A nanobody against a Bacteroidota helix-turn-helix transcriptional regulator

The starting design is a nanobody that rests against a helix-turn-helix transcriptional regulator from Bacteroidota, using both its complementarity-determining regions (CDRs) and its framework. Every structure and effect described here is a computed prediction, and none rests on a binding measurement. Residues are numbered sequentially along each chain, without an antibody numbering scheme.

Target, possibly a single domain of the regulator: MSAQLGNLEETILLLILILKDDDAYGVSIADAYLEKMNKTISIPAVHTVLKRLEDKGLVKSVLGDASPVRGGKRKRIYTVSKLGLSALNESKESRMMLWNMVPATSILK

Starting nanobody: QVQLVESGGGLVQAEGSLRLSCLVSGDASDALYTGWYRQAPGKQREFVARIIGDILTNYADSVRGRFTISKDNSKKTLYLQMGSLQPEDTAVYYCRLIADEIYWGQGTQVTVSS

Here is the predicted structure of the unmutated complex.
């Protein structure tokens, strides 16, 4: 399979799955990136990756419910598609296969 | 064009159990994200549990360990098994499905008495 994920694409897909509810949008993804990766990413950069993922069919987006805190503005929320879940699983399995081939004495010290 | 109908609510004593069902009708074959939300009197609707596809589950901290979400694709039904119920779990419970739009059911009342 040639579902090739860049590192940032894979990270963003995982962060969408890590967010507890349906609040995967530009700001929340950027906040999760900082919290989990201990690095910053700009909101425009998040949207660039989300656009690429959406063009590949790996995520979908819909307008969320109106937020009473945000004056009724709706956020565009992102979800991982079935193809996106498959791409993540393939990436995980491929990496696990290579790790299993690494001799245990090579990485303990 | 998707409709969601909740059932299984009712009155139950503290520490009791209930199982909620959400029947999905219409064209929802590509929907991966399904879940449960609840709204107590005077509060905003809050997240309870979500299942993505058939296996990836998330729970609100307040229900983790007590509630279990599952689904039966052959019956087009989403379930919420609620155990160790407490009075603070009293709310209207809604199912939610994300497909081409966000769809909500009309809700089912759960009342937990002490």
């Amino acid at each position: 399979m040639s579902a090739q994920l860049g590192n940032l694409e894979e990270t963003i897909l995982l962060l969408i799955l890590i967010l507890k509810d349906d609040d995967a949008y530009g700001v929340s993804i950027a906040d999760a990136y900082l919290e989990k990766m201990n690095k910053t990413i700009s909101i425009p950069a998040v949207h660039t990756v989300l656009k690429r993922l959406e063009d590949k069919g790996l995520v979908k987006s819909v307008l969320g419910d109106a937020s009473p805190v945000r004056g009724g503005k709706r956020k565009r929320i992102y979800t991982v598609s079935k193809l996106g879940l498959s791409a993540l699983n393939e990436s995980k399995e491929s990496r696990m296969m290579l790790w299993n081939m690494v001799p245990a004495t090579s990485i303990l010290k | 064009q998707v409709q969601l109908v909740e059932s299984g609510g009712g009155l139950v004593q503290a520490e009791g159990s209930l199982r909620l069902s959400c029947l999905v009708s219409g064209d929802a074959s590509d929907a991966l994200y399904t879940g449960w939300y609840r709204q107590a009197p005077g509060k905003q609707r809050e997240f309870v549990a979500r299942i993505i596809g058939d296996i990836l589950t998330n729970y609100a901290d307040s229900v983790r360990g007590r509630f279990t979400i599952s689904k039966d694709n052959s019956k087009k039904t989403l379930y919420l098994q609620m155990g160790s119920l407490q009075p603070e779990d009293t709310a209207v419970y809604y199912c939610r499905l994300i497909a081409d739009e966000i769809y909500w059911g009309q809700g089912t009342q759960v009342t937990v008495s002490s």

In CDR1, Asp30 forms a salt bridge with target Lys60, Leu32 lies against Ser81 and Lys82, and Tyr33 rests on a target strand at Thr79 and Val80. In CDR2, Arg50 hydrogen-bonds to the backbone of target Leu19, and Leu56 meets the helical Leu17. In CDR3, Arg96 pairs with target Asp22, Ile98 covers Val62 and Thr79, and Ile102 covers Val62 and Gly64. From the framework, Tyr37 and Trp104 hydrogen-bond to target Asp22 and Asp65, respectively. Target Lys20 lies against the nanobody's Phe47 and pairs with its Asp61, with the like charge of Arg64 nearby. Each mutation below is made in the nanobody, on the current lead, which is the best design up to that point.

Tyr33Phe removes the hydroxyl from the CDR1 residue that contacts target Thr79 and Val80 and hydrogen-bonds to the Val80 backbone. The mutant is far less likely to bind, by the model, and no reliable pose emerges. The lost polar group may help position the loop, though without a pose this remains an inference.

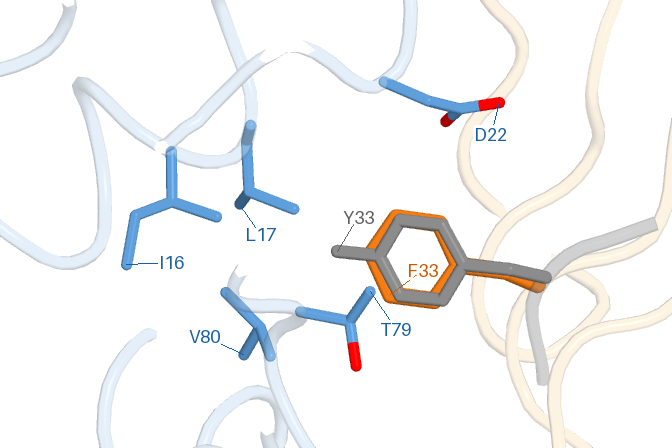
Tyr33Phe near Thr79 and Val80, with the old side chain in gray, the new one in orange and target residues in blue. Dashes in these pictures mark polar contacts in a single prediction; a bond that most other predictions lack is treated as absent in the text.

Glu101Arg reverses the charge of a CDR3 residue that only grazes target Val62. It is predicted to boost binding, and this mutant becomes the current lead. The arginine also just brushes Val62, while nanobody Ile102 loses its contact there, so the contacts do not explain the gain.

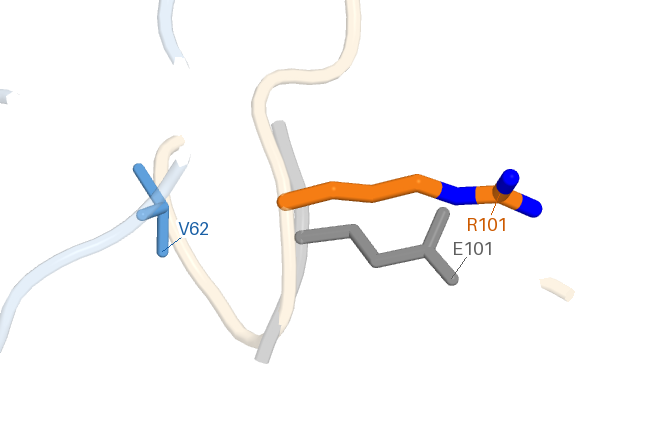
Glu101Arg beside target Val62.

Tyr33His puts a smaller, polar ring in place of the tyrosine on target Thr79 and Val80. Predicted affinity decreases. Histidine keeps the Thr79 contact and the bond to the Val80 backbone but no longer packs against Val80, and nanobody Arg50 loses a bond to the target's Leu17 backbone that it makes in the current lead. The Val80 hydrogen bond is apparently not sufficient by itself.

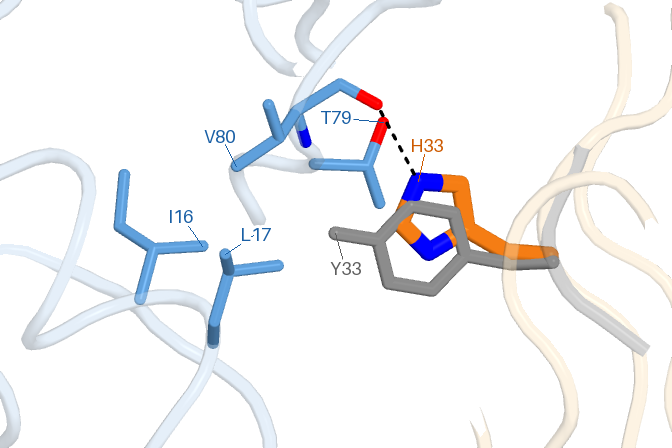
Tyr33His with target Ile16, Leu17, Thr79 and Val80.

Arg50Tyr replaces the CDR2 arginine that hydrogen-bonds to the backbone of target Leu17 and Leu19. The mutant comes out behind in the prediction. Tyrosine leans on Lys20, and nanobody Ile52 reaches target Leu85, but both backbone bonds are gone. The added packing probably cannot replace a long hydrogen-bond donor suited to backbone carbonyls.

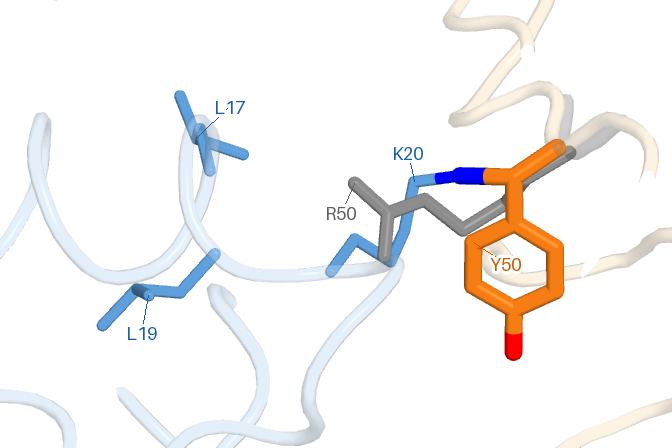
Arg50Tyr with target Leu17, Leu19 and Lys20.

Arg101His alters the CDR3 residue at the fringe of target Val62. Predicted affinity is essentially unchanged, and arginine stays. Histidine is just as peripheral, while nanobody Ile102 trades target Ile77 for Val62. A full positive charge therefore seems unnecessary, and the earlier gain may have come from removing glutamate.

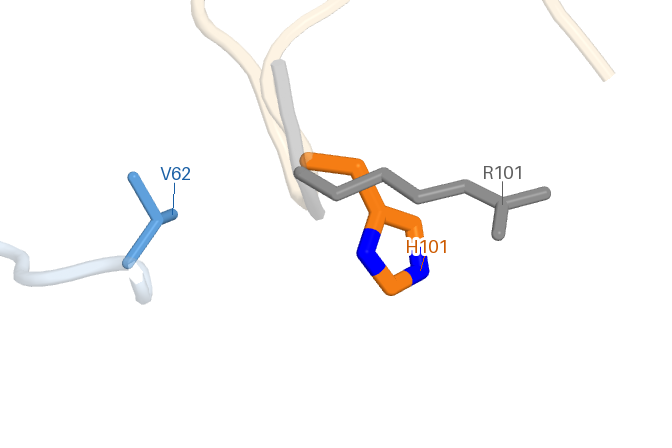
Arg101His beside target Val62.

Tyr33Trp enlarges the ring that sits on target Thr79 and Val80. It is predicted to diminish binding. Tryptophan scarcely reaches Thr79 and makes no bond to Val80. Nanobody Ile98 also loses Thr79, although Leu32 gains target Lys60 and Ile102 regains Val62. The bulky indole seems to fit poorly against this strand.

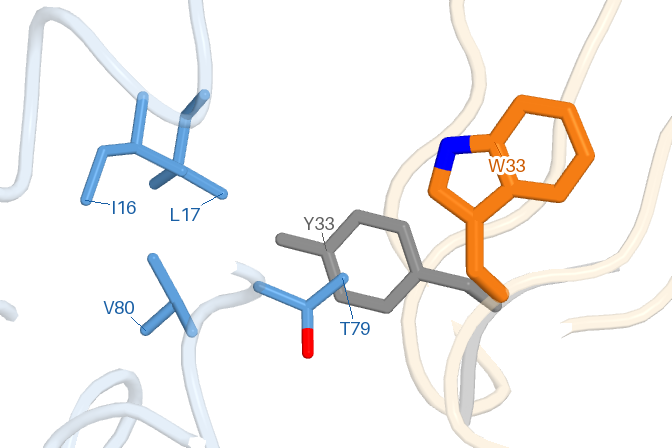
Tyr33Trp with target Ile16, Leu17, Thr79 and Val80.

Tyr33Leu exchanges the same tyrosine, with its bond to the target's Val80 backbone, for an aliphatic side chain. This mutant is less likely to bind, by the model. Leucine retains only Thr79. Nanobody Leu32 shifts from target Ser81 and Lys82 to Lys60, and Arg50 loses its bond to Leu19, suggesting that nonpolar contact alone does not hold the surrounding interface in place.

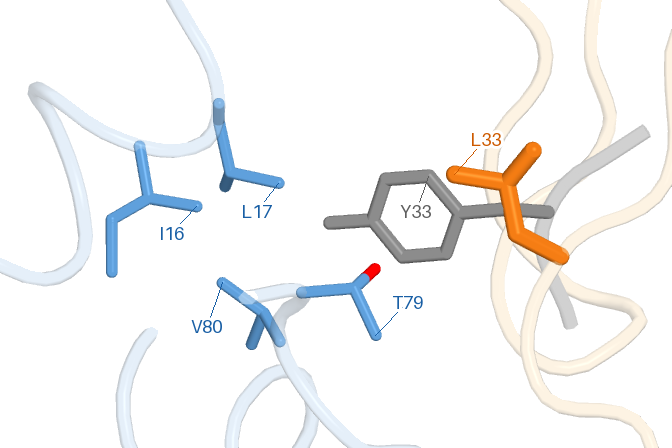
Tyr33Leu with target Ile16, Leu17, Thr79 and Val80.

Asp100Glu lengthens an acidic CDR3 residue that makes only glancing contact with target Val62. The mutation is predicted to be tolerated, without advantage, and is not kept. Glutamate remains at the margin, which probably explains the indifference, although nanobody Arg50 loses its bond to the target's Leu17 backbone.

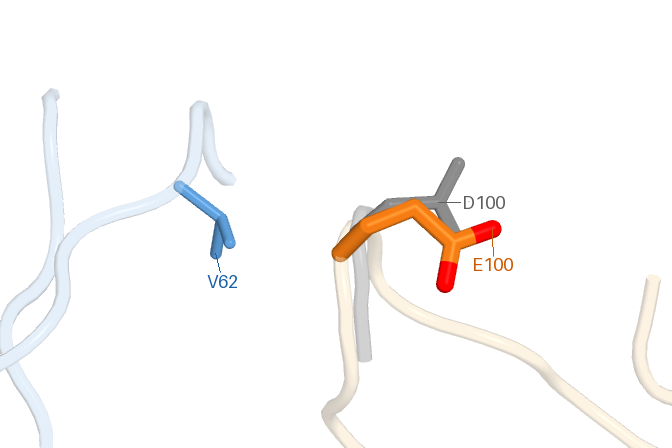
Asp100Glu beside target Val62.

Ile98Gly deletes the CDR3 side chain that rests on target Thr79 in the current lead. It is predicted to be severely damaging, and the model cannot place the nanobody with confidence. Glycine removes hydrophobic bulk and frees the backbone, so lost packing, a looser loop or both could be responsible.

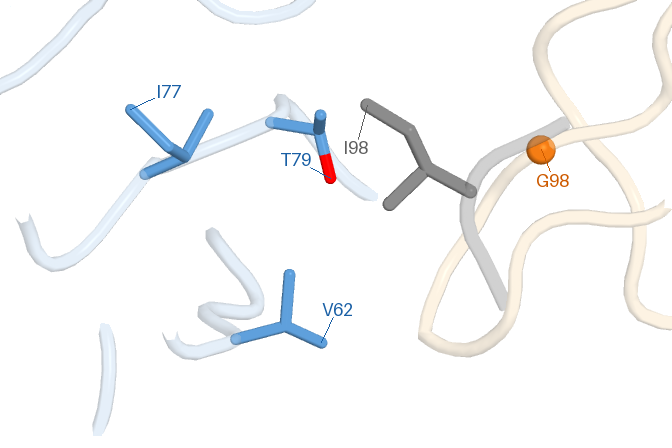
Ile98Gly with target Val62, Ile77 and Thr79.

Gly53Ala adds a methyl group at a CDR2 position with no consistent target contact. Predicted affinity increases, and the current lead now carries Glu101Arg + Gly53Ala. Alanine meets the helical target residue Lys82, nanobody Leu32 gains Lys60, and Arg64 no longer sits close to the like charge of target Lys20. The methyl plausibly fills a small gap against the lysine's hydrocarbon stem, and it may also steady the loop.

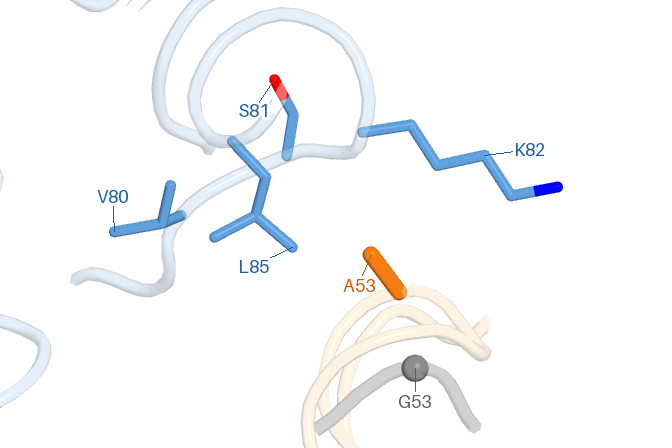
Gly53Ala with target Val80, Ser81, Lys82 and Leu85.

Asn58Gln extends a CDR2 amide that hardly reaches target Leu17 and Lys20. The mutant comes out level in the prediction and is not adopted. Glutamine hydrogen-bonds to the Leu17 backbone and lies against Lys20, but the cost of ordering and desolvating a longer side chain may cancel these gains.

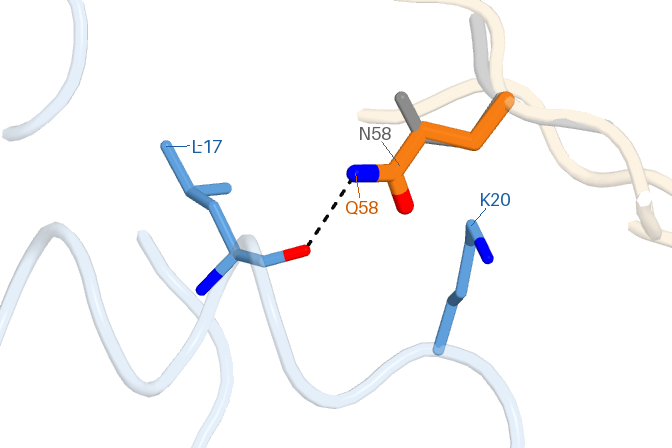
Asn58Gln with target Leu17 and Lys20.

Leu56Ile moves the branch point of a CDR2 residue that now spans target Leu17 and Leu85. Predicted binding stays about the same, so leucine remains. Isoleucine keeps only Leu17, and nanobody Leu32, Arg50 and Ala53 lose their packing against target Lys60, Lys20 and Lys82, respectively. In exchange, Ile52 meets target Leu17, the Tyr59 backbone bonds to Lys20, and Arg96 pairs with Asp65. These shifts appear to balance.

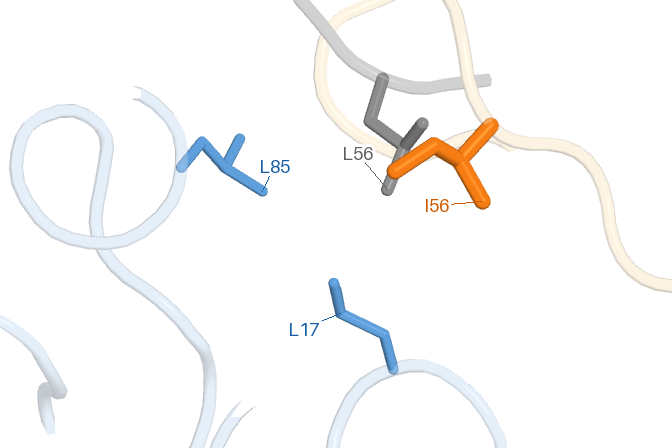
Leu56Ile with target Leu17 and Leu85.

Tyr33Ile introduces a branched, nonpolar residue where tyrosine, in the current lead, simply rests on target Thr79. The mutation is predicted to be damaging. Isoleucine touches the same threonine, so the contacts leave the loss unexplained, though it fits the pattern of purely nonpolar residues faring poorly here.

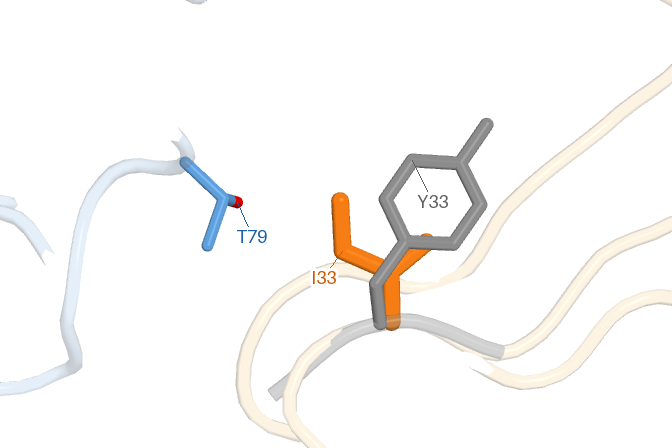
Tyr33Ile beside target Thr79.

Ile102Val shortens the CDR3 residue lying on target Gly64 and Ile77. It is predicted to be tolerated but brings no gain, and isoleucine is retained. Valine keeps Gly64 and gives up Ile77, while nanobody Arg96 gains a salt bridge to target Asp65, which may offset the lost packing.

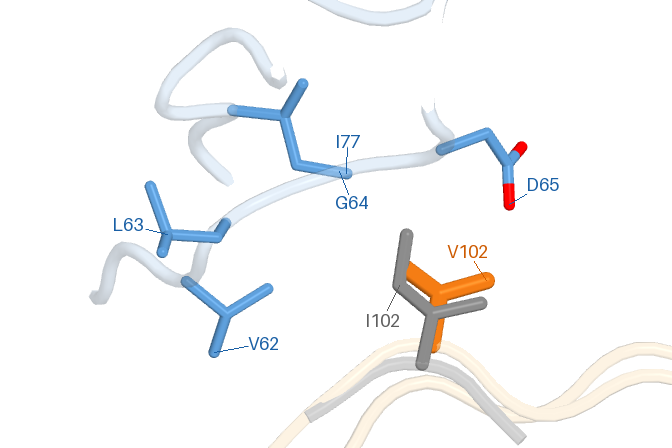
Ile102Val with target Val62, Gly64, Asp65 and Ile77.

Arg50Gln substitutes a shorter, neutral side chain for the arginine, which now bonds to the target's Leu17 backbone and lies along Lys20. Predicted affinity decreases. Glutamine only skims Leu19, nanobody Leu32 and Ala53 lose target Lys60 and Lys82, and Arg64 again approaches Lys20. As with tyrosine, the likely problem is the loss of arginine's hold on the backbone.

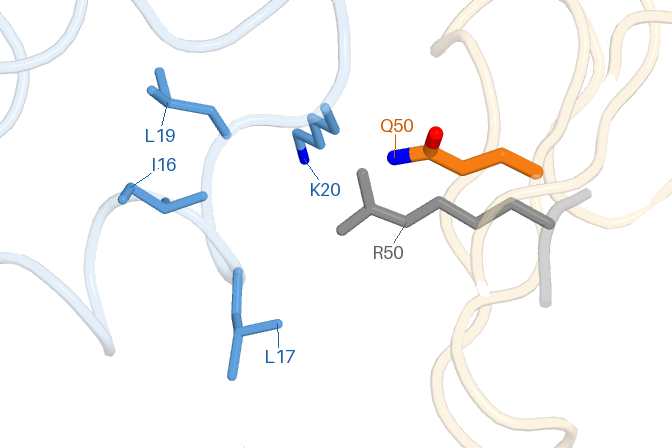
Arg50Gln with target Ile16, Leu17, Leu19 and Lys20.

Tyr33Gln replaces the ring resting on target Thr79 with a flexible amide. The mutation is predicted to be advantageous and joins the current lead. Glutamine hydrogen-bonds to Thr79, and neighboring Leu32 now packs against that threonine too. A slender polar side chain may satisfy the threonine while leaving room for the leucine, a combination that neither the rings nor the aliphatic residues achieve.

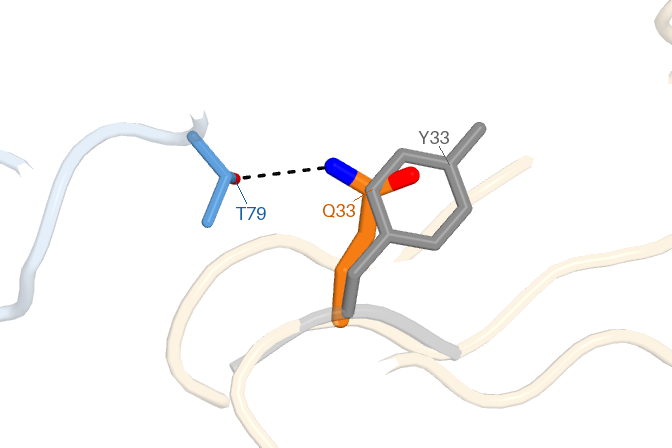
Tyr33Gln beside target Thr79.

Asp100Asn neutralizes the CDR3 aspartate at the edge of target Val62. The model finds the mutant about as likely to bind, and aspartate stays. Asparagine is equally marginal, so neither charge nor a little extra length seems to matter at this position.

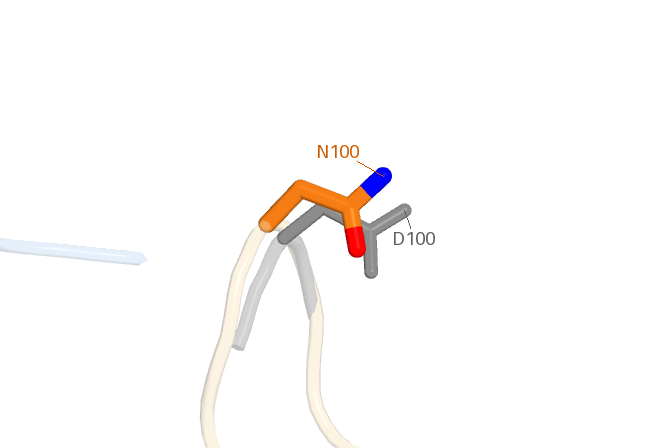
Asp100Asn, with no target residue near enough to be drawn.

The best design overall is Tyr33Gln + Gly53Ala + Glu101Arg. It comes out far ahead of the starting nanobody in the prediction, with a confidently modelled interface.

Final nanobody: QVQLVESGGGLVQAEGSLRLSCLVSGDASDALQTGWYRQAPGKQREFVARIIADILTNYADSVRGRFTISKDNSKKTLYLQMGSLQPEDTAVYYCRLIADRIYWGQGTQVTVSS

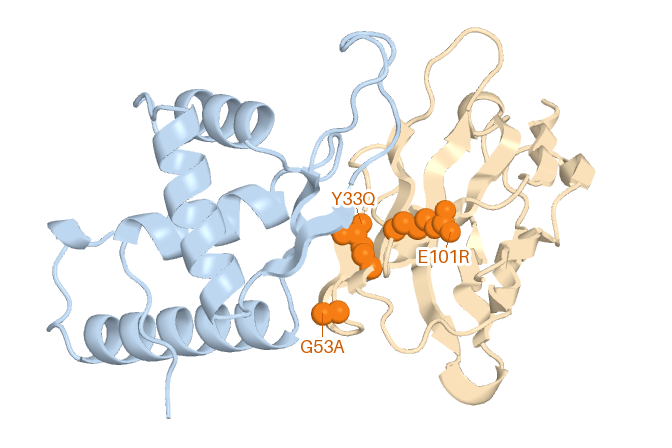
The final complex, with the target in pale blue, the nanobody in pale orange and the side chains that differ from the start as orange spheres.

On the target's strands, the predictions favor a flexible polar residue at nanobody position 33, with glutamine bonding to Thr79 and Leu32 beside it on Lys60 and Thr79. They also favor keeping hydrophobic bulk in CDR3, where Ile98 covers target Val62 and Ile102 covers Val62, Gly64 and Ile77, although valine serves equally at 102. Against the helices they favor compact nonpolar contacts from CDR2: Ala53 on target Lys82, Ile55 on Lys82 and Leu85, and Leu56 on Leu17 and Leu85, with isoleucine an acceptable alternative at 56.

At the adjoining loop, the predictions favor Arg50, which bonds to the backbone of target Leu17 and Leu19 and lies along Lys20. The final model also has Phe47 and Asp61 engaging target Lys20, Arg96 pairing with Asp23 and Trp104 bonding to Asp65, though none of these is tested by mutation. Positions 58 and 100 accept conservative changes, and arginine or histidine is preferable to glutamate at 101. The predictions argue against glycine at 98, tyrosine or glutamine at 50, and nonpolar residues, histidine or tryptophan at 33, where phenylalanine fares worst.